# Fitting a nanobody to the helix and strand surface of a HicB-like antitoxin

The site posed a mixed chemical problem: a binder had to cover a largely nonpolar helix face, satisfy the backbone hydrogen-bonding groups of an adjoining strand, and accommodate charged residues around the rim. The target was a Chloroflexota protein containing a HicB-like antitoxin domain, and the binder was a 125-residue nanobody. All structures and binding effects described here were inferred by computation, not measured.

Target sequence: MKYTIIIEKGRESGYVAYAPALKGCVSQGKTKTEALKNIKEAMEAYIEALLEDGLPVPTDVGKDTVELEVAAK

Starting nanobody, numbered sequentially along the chain: EVQLLESGGGEVQPGGSLRLSCAASGFTFSDYSMSWYRQAPGKQREWVSTISSSGSTYYAESVKGRFTISRDNAKNTLYLQMSSLRAEDTAVYYCAKPRSPAFYFSPEPITYGYWGQGTLVTVKP

Here is the predicted structure of the unmutated complex.
């Protein structure tokens, strides 16, 4: 199963990674590669917890991302 | 075995202060973010504050400026200093540990796998 991940610069240093489909599933790392590794581990633990609680697992199936240019005036 | 033991709750007048402690054992405390939650009678459990493993702090809007989260990694202890207490702060306060050290900051309860028994804070009218 595939998820969209957003990586952004952290508050102090390094990077923060999160999965928009999984509310509150957030990790960090000193590098983007480390943040990606950590978010994958966090996502697996998050999904396992949802399944253990009998809760639906949110997905990105059927979702697309697009870029739009807008005028900022 | 993961254990979280809260203490420091009690009765206080409005405007008063309390310091809550959470003694942690059974895991590498310094590797994890740690959080405080609270549950008022008849309400759902509510996120209060988080401190990351590196010491970054996050607060619910309702407690910002009044509560301070801290940790002492040498003592495996999480703290919540509460000041300017109000009647709406009356609740059982819980210490919470994430399911994985990979979780950085989250107000979502699903990310926490271990909870203490809670300590009652009562702010009298």
């Amino acid at each position: 199963m595939k998820y969209t991940i957003i990586i952004e610069k952290g508050r102090e240093s390094g990077y923060v990674a999160y999965a928009p489909a999984l509310k509150g599933c957030v990790s960090q790392g000193k590098t983007k590669t480390e943040a990606l590794k950590n978010i994958k581990e966090a996502m697996e633990a998050y999904i396992e917890a949802l399944l253990e609680d009998g809760l639906p697992v949110p997905t990105d199936v059927g979702k697309d991302t697009v870029e739009l240019e807008v005028a900022a005036k | 075995e993961v254990q979280l033991l809260e203490s420091g709750g009690g009765e206080v007048q409005p405007g008063g202060s309390l310091r809550l402690s959470c003694a942690a054992s059974g895991f590498t405390f310094s590797d994890y973010s740690m959080s405080w939650y609270r549950q008022a009678p008849g309400k759902q459990r509510e996120w209060v504050s988080t401190i990351s493993s590196s010491g970054s702090t996050y607060y619910a809007e309702s407690v910002k400026g009044r509560f301070t989260i801290s940790r002492d990694n040498a003592k495996n202890t999480l703290y919540l200093q509460m000041s300017s207490l109000r009647a709406e702060d009356t609740a059982v306060y819980y210490c919470a540990k994430p399911r994985s050290p990979a979780f950085y900051f989250s107000p979502e309860p699903i990310t926490y796998g271990y909870w203490g028994q809670g300590t009652l804070v009562t702010v009298k009218p």

CDR3 supplied most of the starting interface, while CDR2 met the target loop at R11 and E12. Each variant was made from the best design so far, the parent, and compared with it.

## F103S

In CDR3, F103 lay against target C25 and the helix residues A42, A45 and Y46. When serine replaced it, predicted affinity fell. The variant could not be placed reliably on the target, so its contacts were unknown. Alanines leave room on a helix face for a large side chain, and a small polar serine probably left that space unfilled.

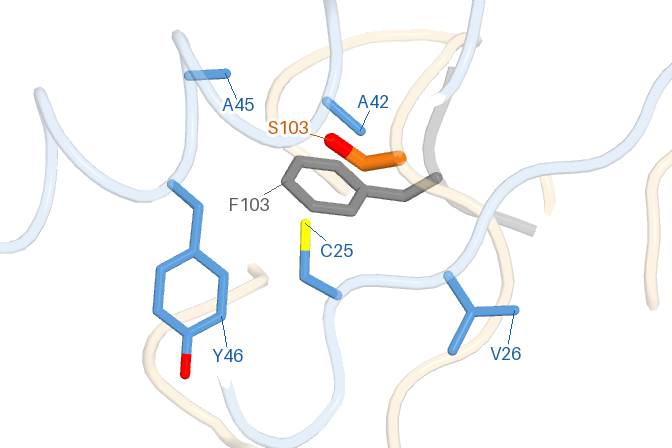
F103S laid onto the parent's pose, with the old side chain in gray, the new one in orange, and target C25, V26, A42, A45 and Y46 in blue. The close-ups each come from a single predicted structure, whose polar contacts are dashed; a bond that most other predictions lack is treated as absent in the text.

## T111L

Further along CDR3, T111 rested on target Y46. Leucine in its place gave a lower predicted affinity, and no dependable complex emerged. Although leucine is more hydrophobic, it reaches further and branches further from the backbone, which may have suited the space poorly.

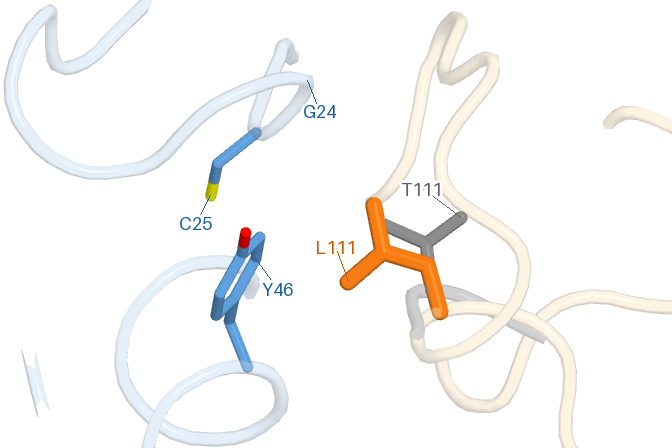
T111L beside target G24, C25 and Y46.

## R99Y

The CDR3 residue R99, which leaned on target A49 and formed a salt bridge with E52, was changed to tyrosine. Predicted affinity fell, and the binding geometry was uncertain. A rigid, neutral ring was plausibly a poorer match than a flexible cation for this acidic end of the helix.

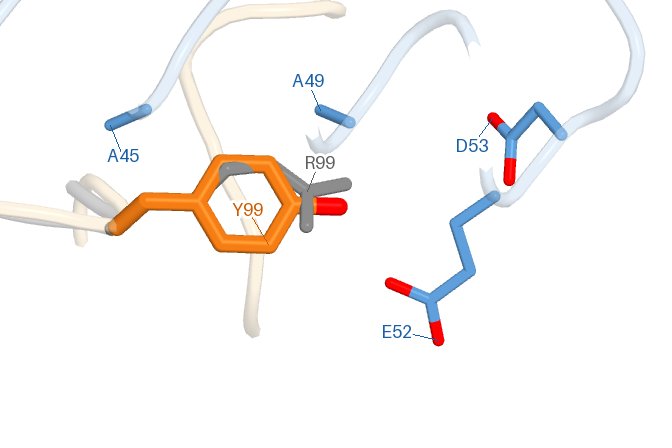
R99Y with target A45, A49, E52 and D53.

## Y104Q

Glutamine replaced CDR3's Y104, which covered the target strand residues V16, V26, S27 and Q28 and hydrogen-bonded to V26, backbone to backbone. Predicted affinity was lower, with no well-defined pose. Glutamine offers the same backbone groups, so the likelier loss was the broad ring lying across the strands.

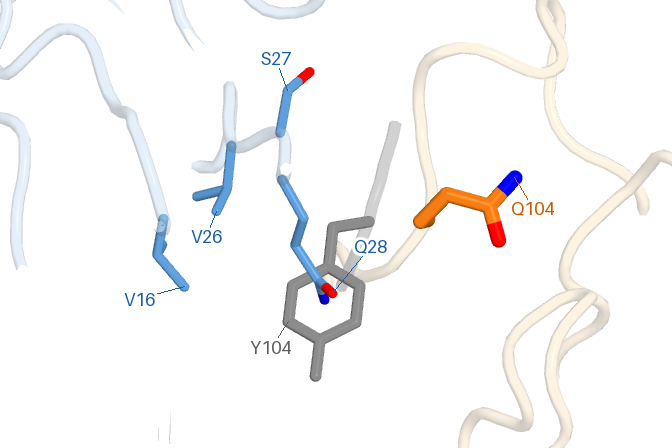
Y104Q with target V16, V26, S27 and Q28.

## T111V

The binder's T111, in contact with target Y46, was next replaced by valine. Predicted affinity rose, and this variant became the parent. V111 still sat against Y46. Valine keeps threonine's compact, beta-branched shape while exchanging a hydroxyl for a methyl, so it probably gave the ring a more nonpolar neighbour without leucine's extra reach.

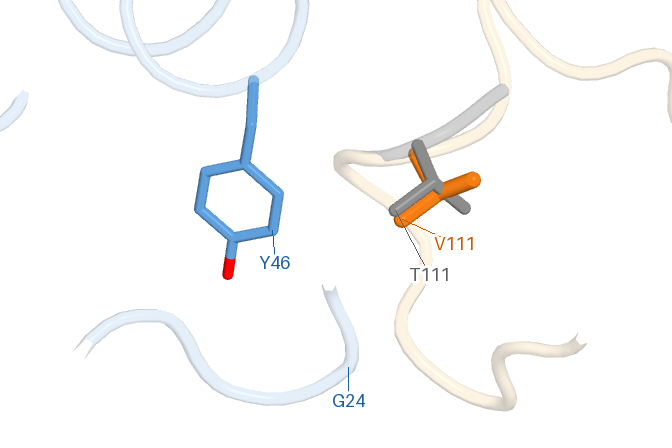
T111V beside target G24 and Y46.

## E108N

In CDR3, E108 lay along the target loop at K23 and G24 and made a salt bridge with K23. With asparagine there, predicted affinity fell sharply. N108 formed hydrogen bonds to the target's K23 backbone and to Y46, but these apparently could not repay the loss of the charge pair and the packing along the loop.

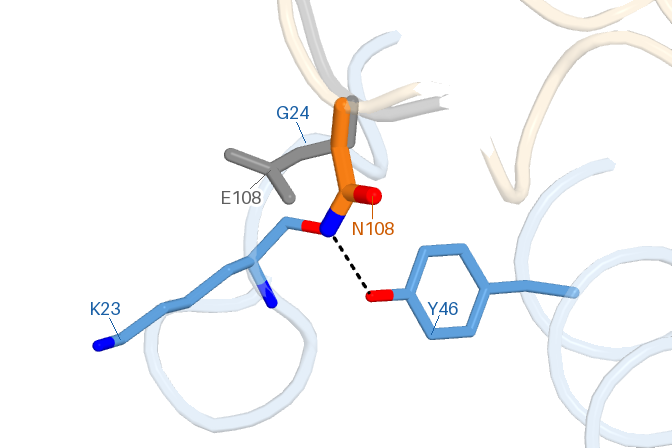
E108N with target K23, G24 and Y46.

## F105W

The CDR3 residue F105, which only grazed target G24 and V26, was replaced by tryptophan. Predicted affinity was much higher, and the parent now carried T111V+F105W. W105 made similarly slight contact with the same residues, so the contacts did not explain the gain. The larger ring might have steadied the conformation of CDR3, but that was conjecture.

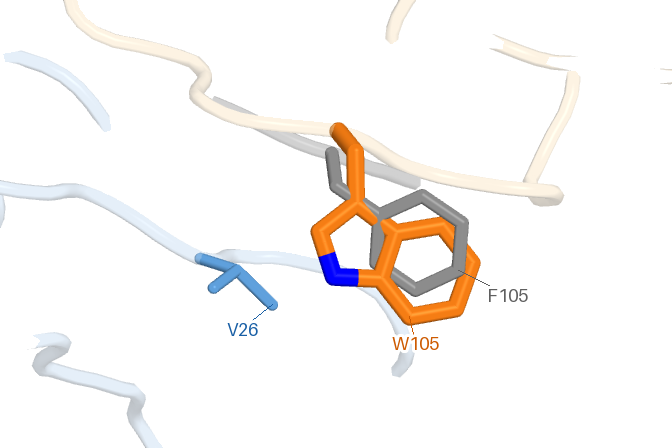
F105W near target V26.

## F103L

Leucine was tried in place of the binder's F103, whose ring sat among target C25, A42, A45 and Y46. Predicted affinity fell steeply, and the model gave no trustworthy placement. Taken with the serine result, this suggested that hydrophobicity alone was insufficient and that the site favored the size and flat face of an aromatic ring.

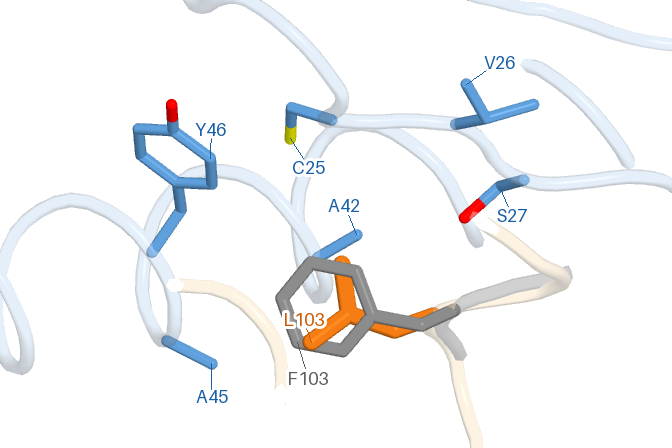
F103L with target C25, V26, S27, A42, A45 and Y46.

## Y104Q on the T111V+F105W parent

The binder's Y104, still spanning target V16 and V26 through Q28, was again changed to glutamine. Against this parent, predicted affinity was far lower, and the pose was once more unresolved. Whatever the retained replacements contributed, they did not seem to make the tyrosine dispensable.

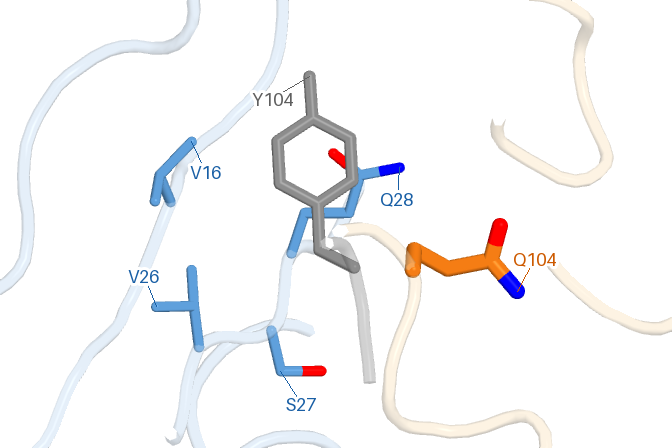
Y104Q shown against target V16, V26, S27 and Q28.

## Y104I

Isoleucine then replaced the same binder tyrosine over the target's V16, V26, S27 and Q28. The result was a large fall in predicted affinity, without a reliable structure to inspect. Since neither a polar nor an aliphatic side chain had served, the strand surface probably needed the breadth of the ring. The role of the tyrosine hydroxyl was not isolated.

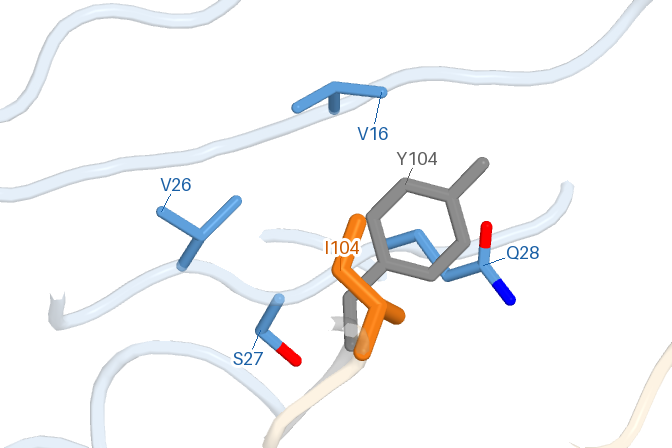
Y104I with target V16, V26, S27 and Q28.

## V111L

The binder's V111, which pressed on target Y46, was lengthened to leucine. Predicted affinity was much lower, and no convincing arrangement was found. Leucine had now fared worse than both threonine and valine, consistent with a position that favored a short, beta-branched residue.

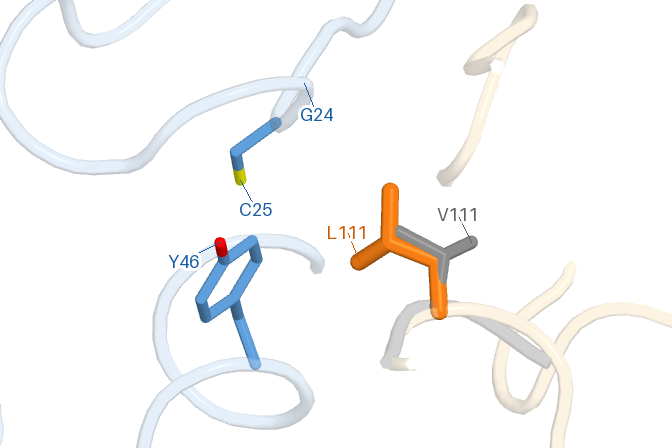
V111L beside target G24, C25 and Y46.

## S56K

Over in CDR2, S56 hydrogen-bonded to target E12. On its replacement by lysine, predicted affinity fell. K56 lay against E12 and formed a salt bridge with it, but the backbone hydrogen bond between binder T57 and target R11 disappeared. A salt bridge near solvent often yields little, and fitting the longer side chain may have cost more by disturbing its neighbour.

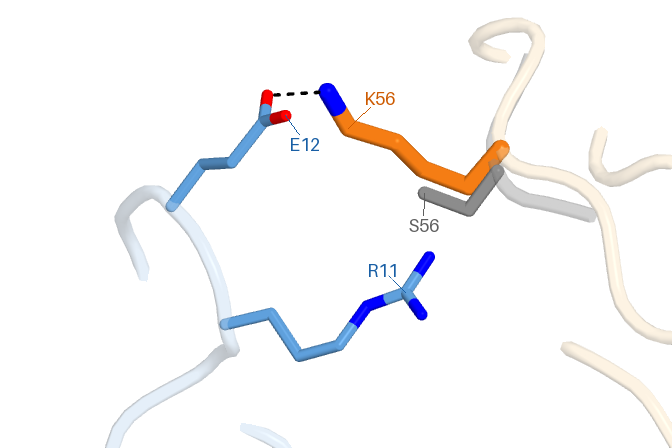
S56K with target R11 and E12.

## E108D

Aspartate replaced the binder's E108, shortening the side chain that lay on target K23 and G24 and paired with the lysine. Predicted affinity fell a long way, and the new contacts could not be assigned. The charge was unchanged, so glutamate's extra methylene probably mattered for reaching K23 while packing along the loop.

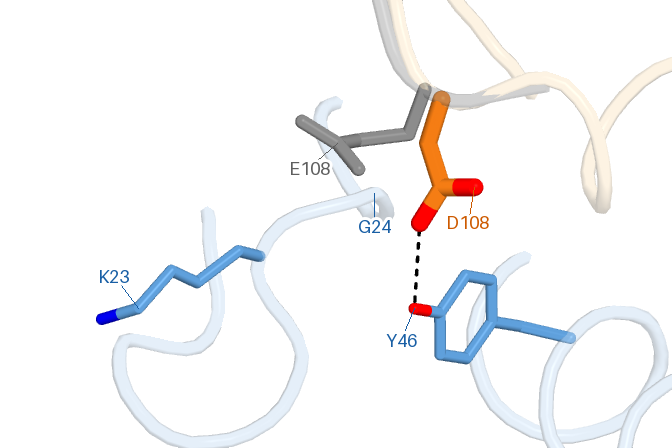
E108D with target K23, G24 and Y46.

## S54D

The CDR2 residue S54, which just brushed target Q28, was changed to aspartate. Predicted affinity was essentially unchanged, and the parent was kept. D54 found no persistent partner on the target, and the hydrogen bond from binder S56 to target E12 was lost. This hinted that neither of the original contacts contributed much.

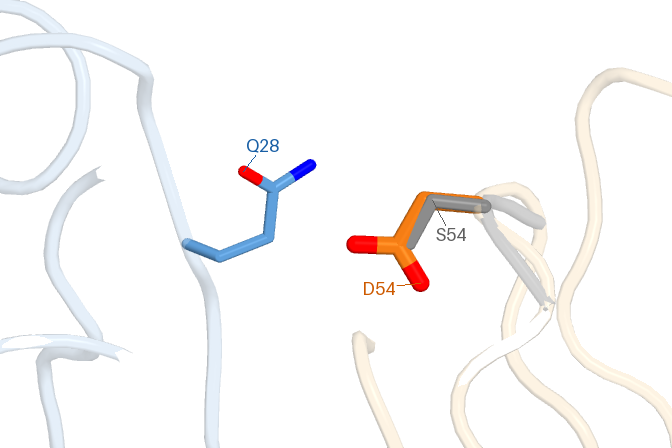
S54D near target Q28.

## S100Y

In CDR3, S100 made only glancing contact with target A45. Tyrosine at this position gave a far lower predicted affinity and no settled pose. The ring may have crowded the helix or distorted CDR3; a light contact did not necessarily mean there was room to grow.

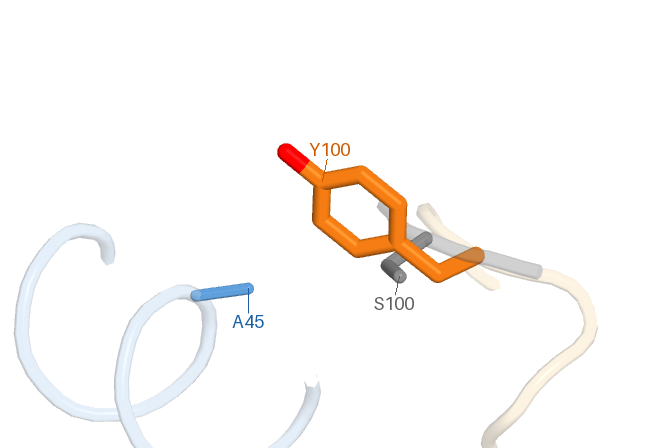
S100Y near target A45.

## E108W

Tryptophan replaced the binder's E108, the salt-bridge partner of target K23 and a packing partner of G24. Predicted affinity was much lower. W108 still lay against K23 and G24, but could not form the salt bridge. Together with asparagine and aspartate, it suggested that this position needed negative charge and sufficient reach at once.

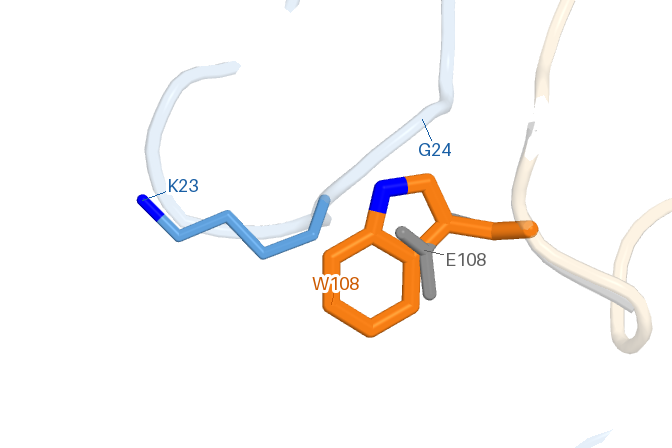
W108 from the E108W replacement, with target K23 and G24.

## T111V+F105W and the preferences of the site

The best design carried T111V+F105W. Its predicted affinity was far higher than that of the starting nanobody, and its interface was modelled with confidence.

Final sequence: EVQLLESGGGEVQPGGSLRLSCAASGFTFSDYSMSWYRQAPGKQREWVSTISSSGSTYYAESVKGRFTISRDNAKNTLYLQMSSLRAEDTAVYYCAKPRSPAFYWSPEPIVYGYWGQGTLVTVKP

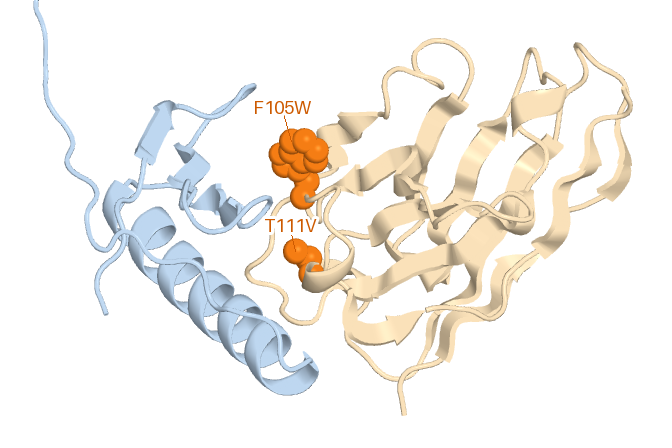
The whole final complex, with the target in pale blue, the binder in pale orange, and the side chains changed by T111V+F105W as orange spheres.

The predictions favored an interface carried by CDR3, with aromatic residues at its centre: F103 against target C25 and the helix, and Y104 across the strands. Hydrogen bonds involving backbone groups joined binder A102, Y104 and S106 to target S27, V26 and G24, respectively. At binder position 108, glutamate was preferred for pairing with target K23. Binder I110 covered target Y46, A49 and L50, though it was never varied. Beside it, compact, nonpolar valine did best at 111, and tryptophan was favored at 105 despite scant direct contact.

At the rim, binder S56, T57 and Y58 held the target's R11 and E12 loop, and adding charge at binder position 54 or 56 brought no predicted gain. Arginine was preferred to tyrosine at binder position 99, although in the final model it touched target A49 without the E52 salt bridge, so that bridge did not appear essential. The predictions argued against removing the binder's rings at 103 and 104, shortening or neutralizing E108, and adding bulk with tyrosine at 100 or leucine at 111.